How can a binder cover the greasy side of a helical protein while satisfying the charged and polar groups around it? That is the problem posed by this site on FliS, a flagellar export chaperone from Actinomycetes, and the binder here is a nanobody. All structures and effects below come from a structural model and, though plausible, have not been checked by experiment.

Target sequence: MNANVRQTYLGASVTTASPERLVVMLYQRLVLDLQRGRDAQAAGEREAAHTHLLHAQDIVMELRTSLRTDAWSGALALASLYDWMHTQLVLANTRCDVAMTEHVLALAEQLCDTWREAALQAAG

Starting nanobody: EVQLVESGGGLVQPGGSLRLSCAASGFSVSVSLISWVRQAPGKGLEWIGRIDMEGDTDYNPSLKSLVTISRDNSKNTLYLQMNSLRAEDTATYYCARENLYTLIMDYWGQGTTVTVSS

Co-folded model of the target and the binder:
């Protein structure tokens, strides 16, 4: 399979979902994972916290690896933010640090709001 | 590194069924958009369907009654169940990860060949 065929196939595979809505879906799940991870950490439920924070890390990695850093002028900064978030989540999990989890959660909420605004503008 | 490896292809009689597997590494299938695509000999690519992060599936309307996509997050693996196979279903079958931002399929497996022989 060559790269031209792969890149041109998008038009035939396009479905009802928009990229903006899919990104918002991931951010909403990331916020949920972080809330559950924080709450589990605060309750001393180490196994549950680990499960939620690992899934949050998977989401951050998906957002990061799908991002092309040359896609627009802010893409490189966003990539750096995702790298930082991933590192913070690894440390928050291994240190059982609720405050680190809360810091990442606050950023995830801000990013979710930003993408939700963009999705509403694209729809409207 | 992102990798996708398809397996389970082979020779099957018309009317038969087959389940293909797509083992992923370097990313989690539970947070990704992954499609199945096929290419019959001498033909272009035909999109079969995809599964999203919530496990919801979307199918090519012309194939919807013949195929089912599922996944097992614990094995980081997707499946394509195909039923009532016909000669025209002879193809190489690929799984591909869709880029979250563009929906272009940027990572492809090597494919697994299904031959439906009368």
């Amino acid at each position: 399979m060559n790269a031209n065929v792969r890149q041109t196939y998008l038009g035939a595979s396009v479905t009802t979902a928009s990229p903006e809505r899919l990104v918002v879906m991931l951010y909403q799940r990331l916020v949920l994972d972080l809330q559950r991870g924080r709450d589990a950490q605060a309750a001393g439920e180490r196994e549950a916290a680990h499960t939620h924070l690992l899934h949050a890390q998977d989401i951050v990695m998906e957002l990061r690896t799908s991002l092309r850093t040359d896609a627009w002028s802010g893409a490189l900064a966003l990539a750096s933010l995702y790298d930082w978030m991933h590192t913070q989540l690894v440390l928050a999990n291994t240190r059982c640090d609720v405050a680190m989890t809360e810091h990442v959660l606050a950023l995830a909420e801000q990013l979710c709001d930003t993408w939700r605004e963009a999705a509403l503008q694209a729809a409207g | 590194e992102v990798q996708l490896v398809e397996s389970g292809g082979g020779l099957v009689q018309p009317g038969g069924s087959l389940r293909l597997s797509c083992a992923a590494s370097g990313f989690s299938v539970s947070v990704s958009l992954i499609s199945w695509v096929r290419q019959a000999p001498g033909k272009g690519l035909e999109w079969i369907g995809r599964i999203d992060m919530e496990g919801d599936t979307d199918y090519n309307p012309s194939l919807k009654s013949l195929v089912t996509i599922s996944r097992d997050n614990s094995k980081n693996t997707l499946y394509l169940q195909m039923n009532s196979l016909r000669a025209e279903d002879t193809a190489t079958y690929y799984c591909a990860r869709e880029n979250l931002y563009t929906l272009i399929m940027d990572y492809w497996g090597q494919g697994t060949t299904v031959t439906v022989s009368s």

Numbering runs sequentially along each chain, not by an antibody scheme. Each step alters the baseline, the best design so far, and every swap is in the binder.

Binder L100, in the CDR3 loop, rests against target L22, V23, L26 and L63. What does L100Q do?

Prediction: Computed binding goes down, and the swap is dropped. The model cannot place the variant reliably, probably because a polar amide is costly to bury among hydrocarbon side chains.

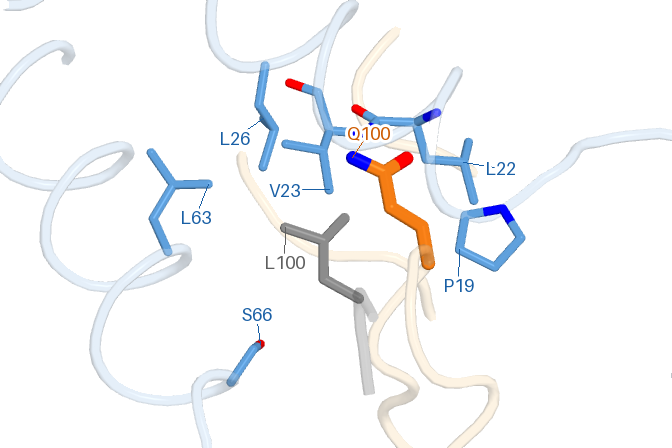
L100Q overlaid on the earlier pose near target L22, V23, L26 and L63, with the old side chain gray, the new one orange and target residues blue. These views use one predicted model apiece and draw its polar contacts as dashes; the description keeps to bonds found in a majority of the models.

What if that leucine, on the same hydrophobic patch, is shortened by L100V?

Prediction: The variant outperforms in silico and becomes the baseline. Valine keeps target L22, V23 and L26, while hydrogen bonds appear from binder D58 to target T16 and from binder Y101 to target Y82. A smaller side chain may let the nanobody settle better.

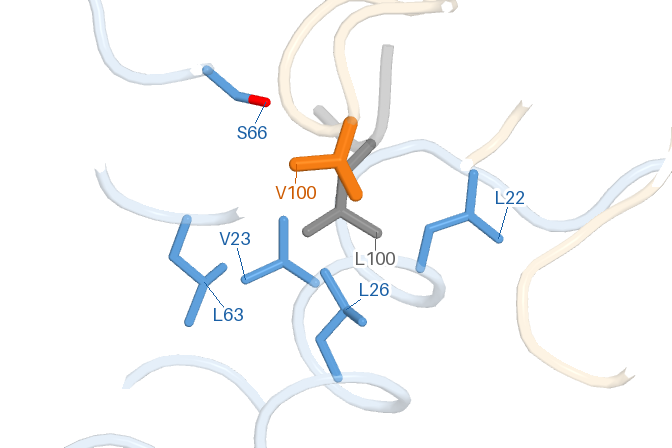
L100V beside target L22, V23 and L26.

Binder V100 lies on that patch, while M105 in CDR3 grazes target M1, A3 and R6. How do V100T and M105D fare together?

Prediction: The pair is strongly disfavored by the calculation, with no dependable pose. Burying a hydroxyl or adding a charge could be responsible.

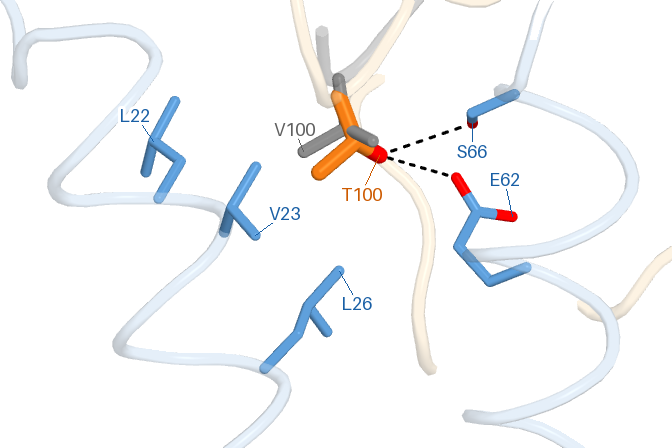
V100T near target L22, V23 and L26.

In CDR1, binder S32 hydrogen-bonds to target E62. What follows from S32A?

Prediction: Computed binding holds about level, and the baseline stays. Alanine only brushes E62, and the bond from binder D58 to target T16 also goes, so neither hydrogen bond seems essential.

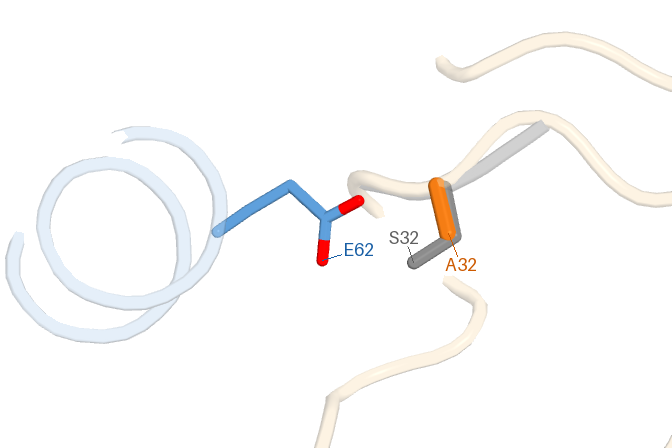
S32A next to target E62.

Binder E54, in CDR2, leans on target M25. Does E54Y change anything?

Prediction: The modelled interaction is about as strong, so glutamate remains. Tyrosine touches M25 and hydrogen-bonds to its backbone, but the bond to target T16 is lost, leaving no evident net benefit.

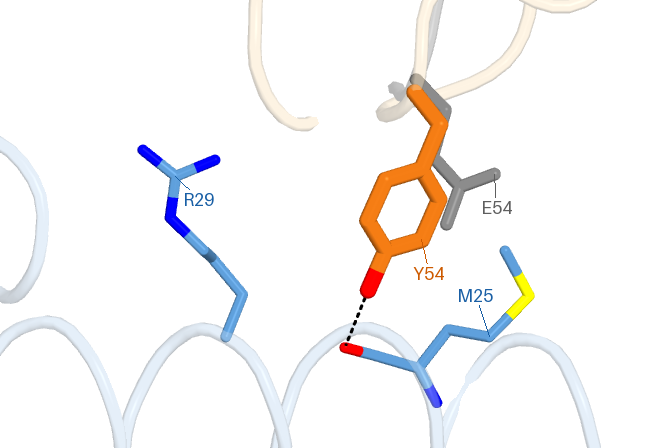
E54Y with target M25 and R29.

How does V100F fare where binder valine meets target V23 and its neighboring leucines?

Prediction: It underperforms badly in silico. No trustworthy arrangement emerges, suggesting that the ring, although hydrophobic, is too bulky for this spot.

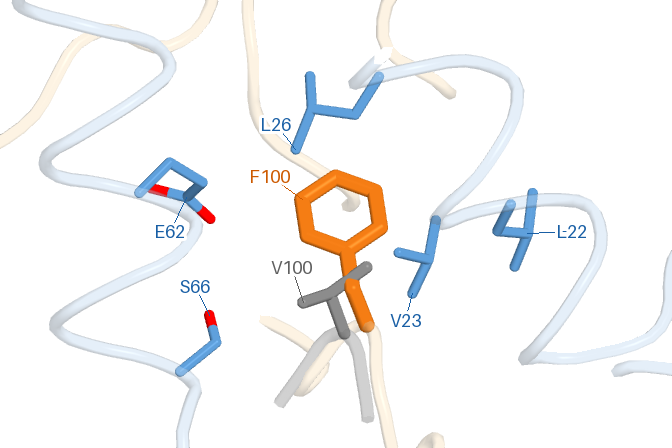
V100F among target L22, V23 and L26.

Binder S32 bonds to target E62. Binder Y101, in CDR3, nestles among target V23, L63, S66, L67 and W115, hydrogen-bonding to Y82 and the L63 backbone. What comes of S32A plus Y101L?

Prediction: Computed binding falls sharply, and the pose becomes uncertain. Since S32A alone is tolerated, the lost aromatic ring is the likelier cause.

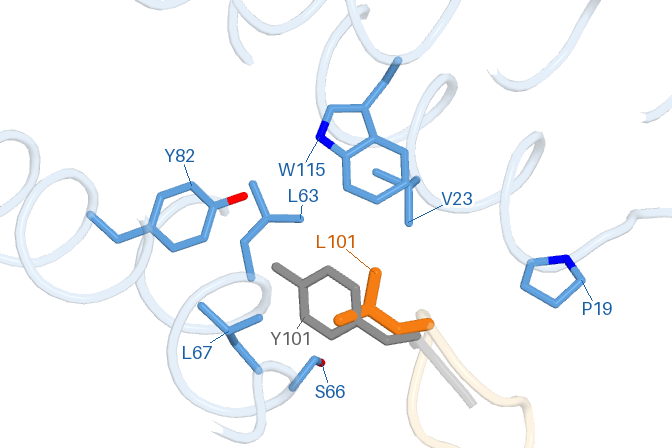
Y101L amid target V23, L63, Y82 and W115.

What about S32K, which replaces the serine bonded to target E62 with a positive residue?

Prediction: The modelled interaction gets much weaker, without a reliable placement. Opposite charges might be expected to attract, but lysine probably lacks room.

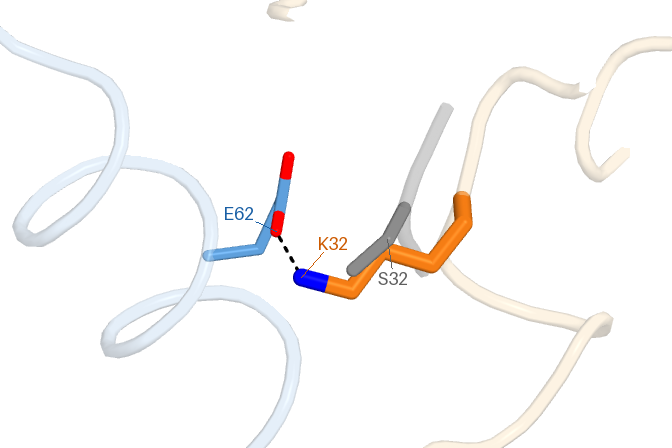
S32K beside target E62.

In CDR3, binder R97 makes a salt bridge with target E62 and a hydrogen bond to T65, while binder Y101 fills the pocket by target W115. How do R97Y and Y101I perform?

Prediction: They underperform in silico and are set aside. Y97 touches and hydrogen-bonds to E62, I101 retains only target S66, and the bond to target T16 disappears. Both the lost charge pair and the emptier pocket may contribute.

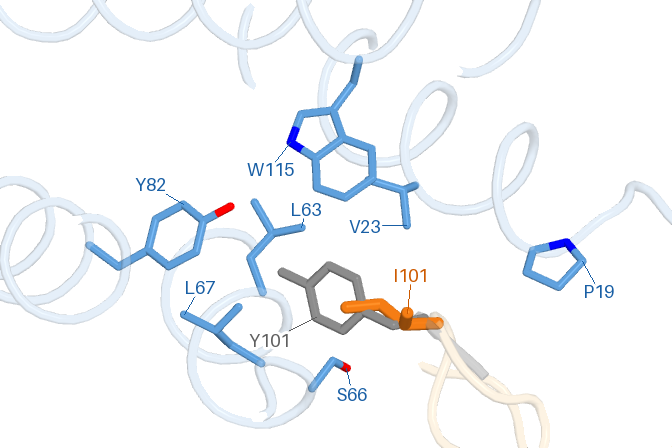
Y101I near target S66, L67, Y82 and W115.

Binder V31, in CDR1, sits against target H55, D58, I59 and E62. What happens with V31Y?

Prediction: The calculation heavily disfavors it and finds no convincing pose. A niche that holds valine may be too shallow for tyrosine.

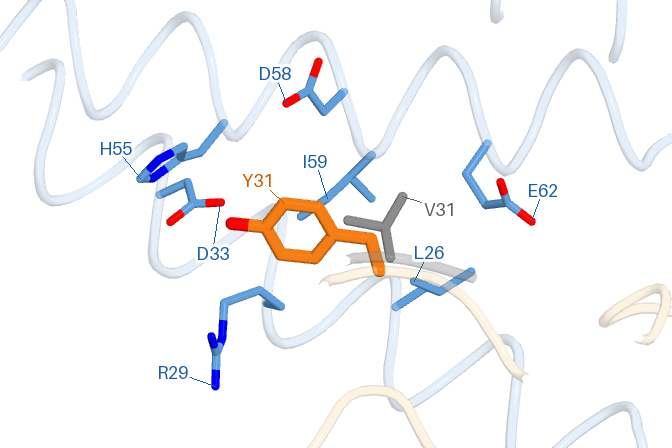
V31Y with target H55, D58, I59 and E62.

Binder N99, in CDR3, touches target S66 and hydrogen-bonds to its backbone. What does N99S bring?

Prediction: Computed binding goes up, and S99 joins the baseline. The backbone bond survives, and binder V2 and R97 gain contacts with target T65, although binder V100 leaves target L22 and binder D58 releases target T16. The smaller residue plausibly allows a closer approach around T65.

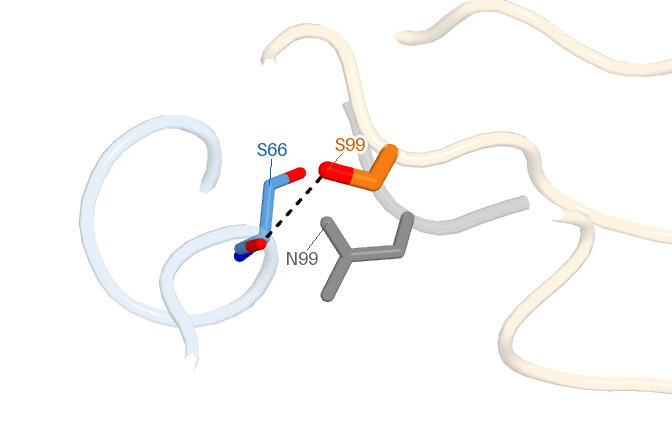
N99S next to target S66.

In CDR2, binder D52 has no steady partner, and binder D58 only skims target V14, T15 and T16. What is the effect of D52Y with D58E?

Prediction: The modelled interaction gets stronger, and both swaps carry forward. Y52 reaches target L22 and E58 meets target T15, while binder W47 loses target Y9. Covering more surface here may help, but neither swap can be credited alone.

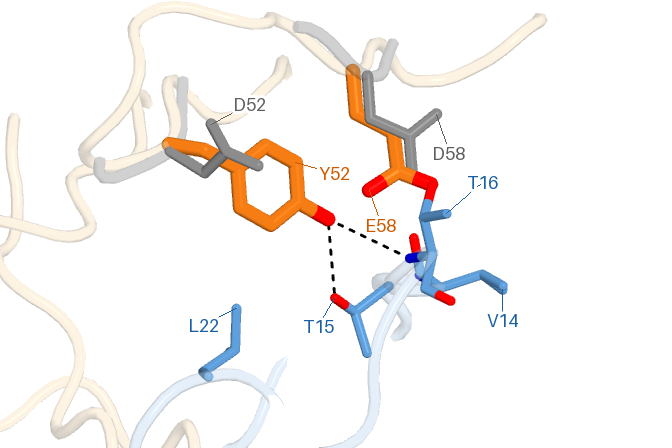
D52Y and D58E alongside target V14, T15, T16 and L22.

Binder E58 lies against target T15, and binder Y101 hydrogen-bonds to target L63 and Y82. What if this step combines E58N and Y101F?

Prediction: The calculation has no clear preference, so the baseline stands. N58 makes only glancing contact, and F101 occupies the pocket without either hydrogen bond. The ring apparently matters more than its hydroxyl.

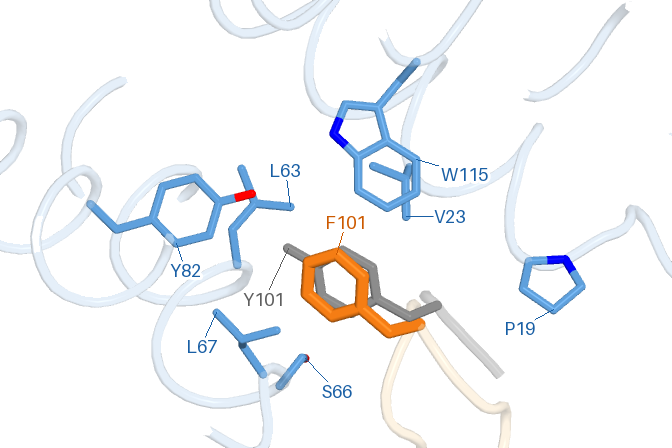
Y101F amid target V23, L63, Y82 and W115.

Binder E54 touches target M25, and binder I104, in CDR3, touches target L10. How do E54F and I104E compare?

Prediction: Together they are favored by the calculation and enter the baseline. F54 spans target M25 and R29, while E104 forms a salt bridge with target R6. Broader packing, charge pairing or both could explain the gain.

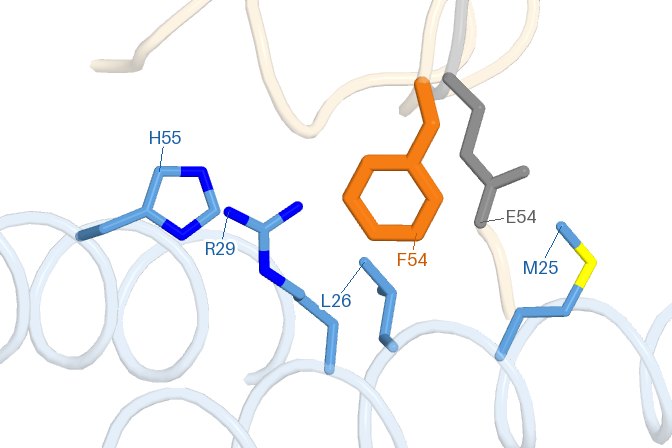
E54F near target M25 and R29.

With binder F54 lying across target M25 and R29, what does F54Y do?

Prediction: Computed binding hardly moves, and phenylalanine stays. Tyrosine keeps only M25, and binder E58 slips off target T15. The added hydroxyl seems to offer no advantage.

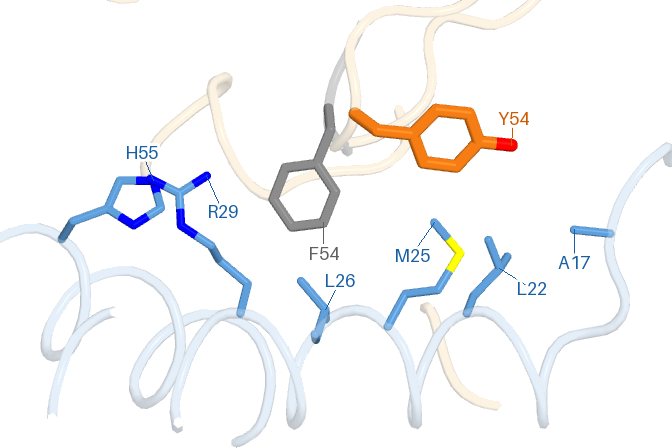
F54Y beside target M25 and R29.

Binder Y52 now hydrogen-bonds to target T15 as well as touching L22. How does Y52F fare?

Prediction: It performs about equally in silico and is not adopted. The L22 contact persists without the hydrogen bond, suggesting that the hydroxyl is dispensable.

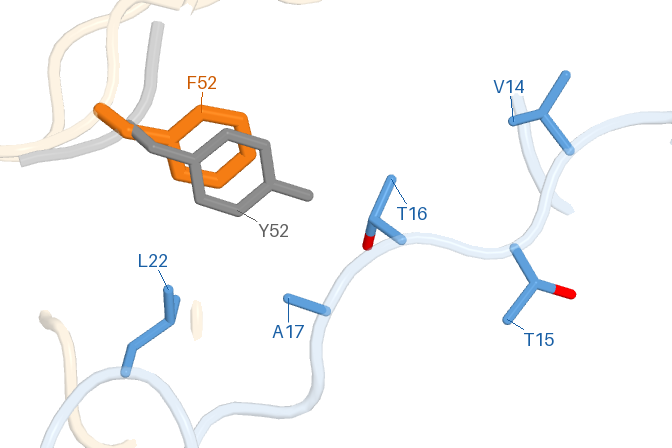
Y52F with target T15 and L22.

What does Y101L do by itself, replacing the ring held among target V23, L63, Y82 and W115?

Prediction: Computed binding drops steeply. Leucine still reaches target V23, S66, L67 and W115, but loses L63 and both hydrogen bonds. Because the phenylalanine variant manages without those bonds, poorer filling of the pocket is the likely reason.

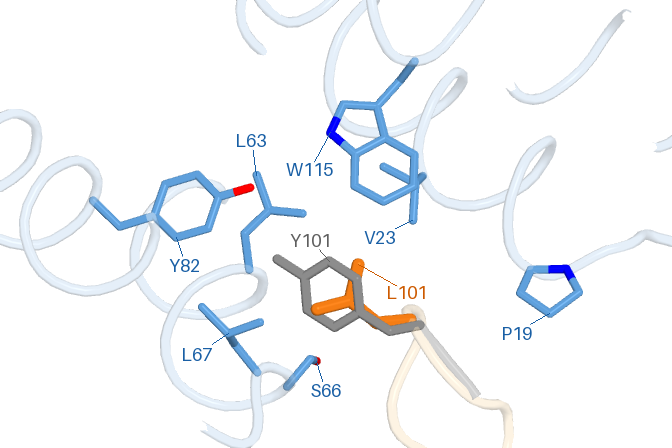
Y101L among target V23, L63, L67 and W115.

And S32E, at the binder serine that hydrogen-bonds to target E62?

Prediction: The modelled interaction becomes far weaker, with no credible pose. Like charges may repel, but as lysine also fares poorly and alanine is tolerated, size probably matters too.

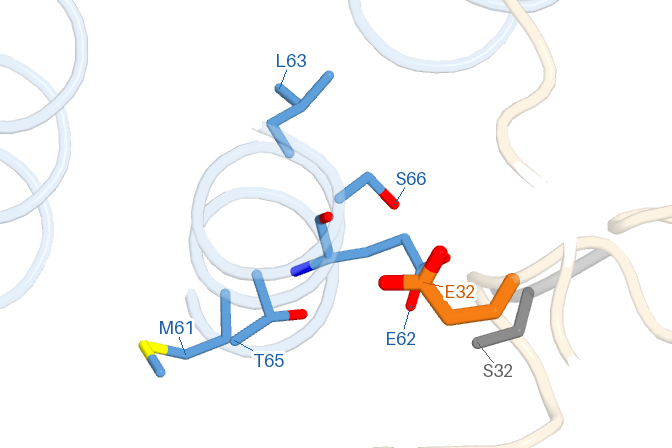
S32E overlaid on the earlier pose near target E62, T65 and S66.

Which design comes out on top? It carries D52Y, E54F, D58E, N99S, L100V and I104E, and it far outperforms the start in silico, with a confidently modelled interface.

Its sequence: EVQLVESGGGLVQPGGSLRLSCAASGFSVSVSLISWVRQAPGKGLEWIGRIYMFGDTEYNPSLKSLVTISRDNSKNTLYLQMNSLRAEDTATYYCARESVYTLEMDYWGQGTTVTVSS

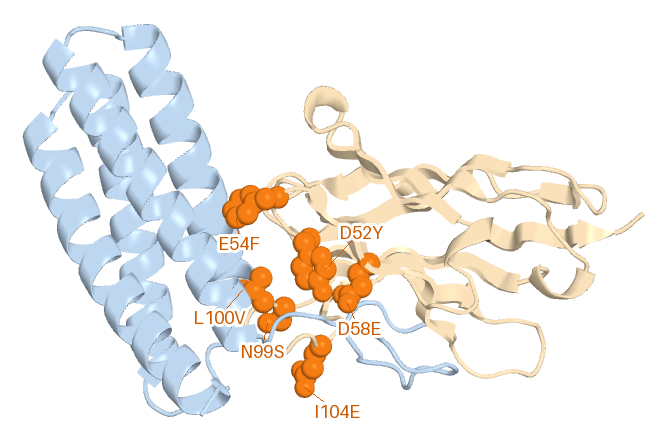
The whole complex, with FliS pale blue, the nanobody pale orange and side chains that differ from the start as orange spheres.

What does this target want from a binder? The predictions favor a hydrophobic center, with an aromatic ring at binder position 101 in the pocket by target L63 and W115, and a compact valine at binder position 100 against target V23 and L26. Nearby they favor small binder residues: valine at 31, serine or alanine at 32, and serine at 99. Binder R97 supplies the charge partner for target E62.

Around this center, the favored design has rings at 52 and 54, over target L22 and M25, and glutamates at 58 and 104, facing target T15 and R6. These arrive in pairs, so their separate worth is uncertain. Hydroxyls on the rings appear optional. The calculations argue against a polar or bulky residue at binder position 100, an aliphatic one at 101, a large ring at 31, and a long side chain of either charge at 32.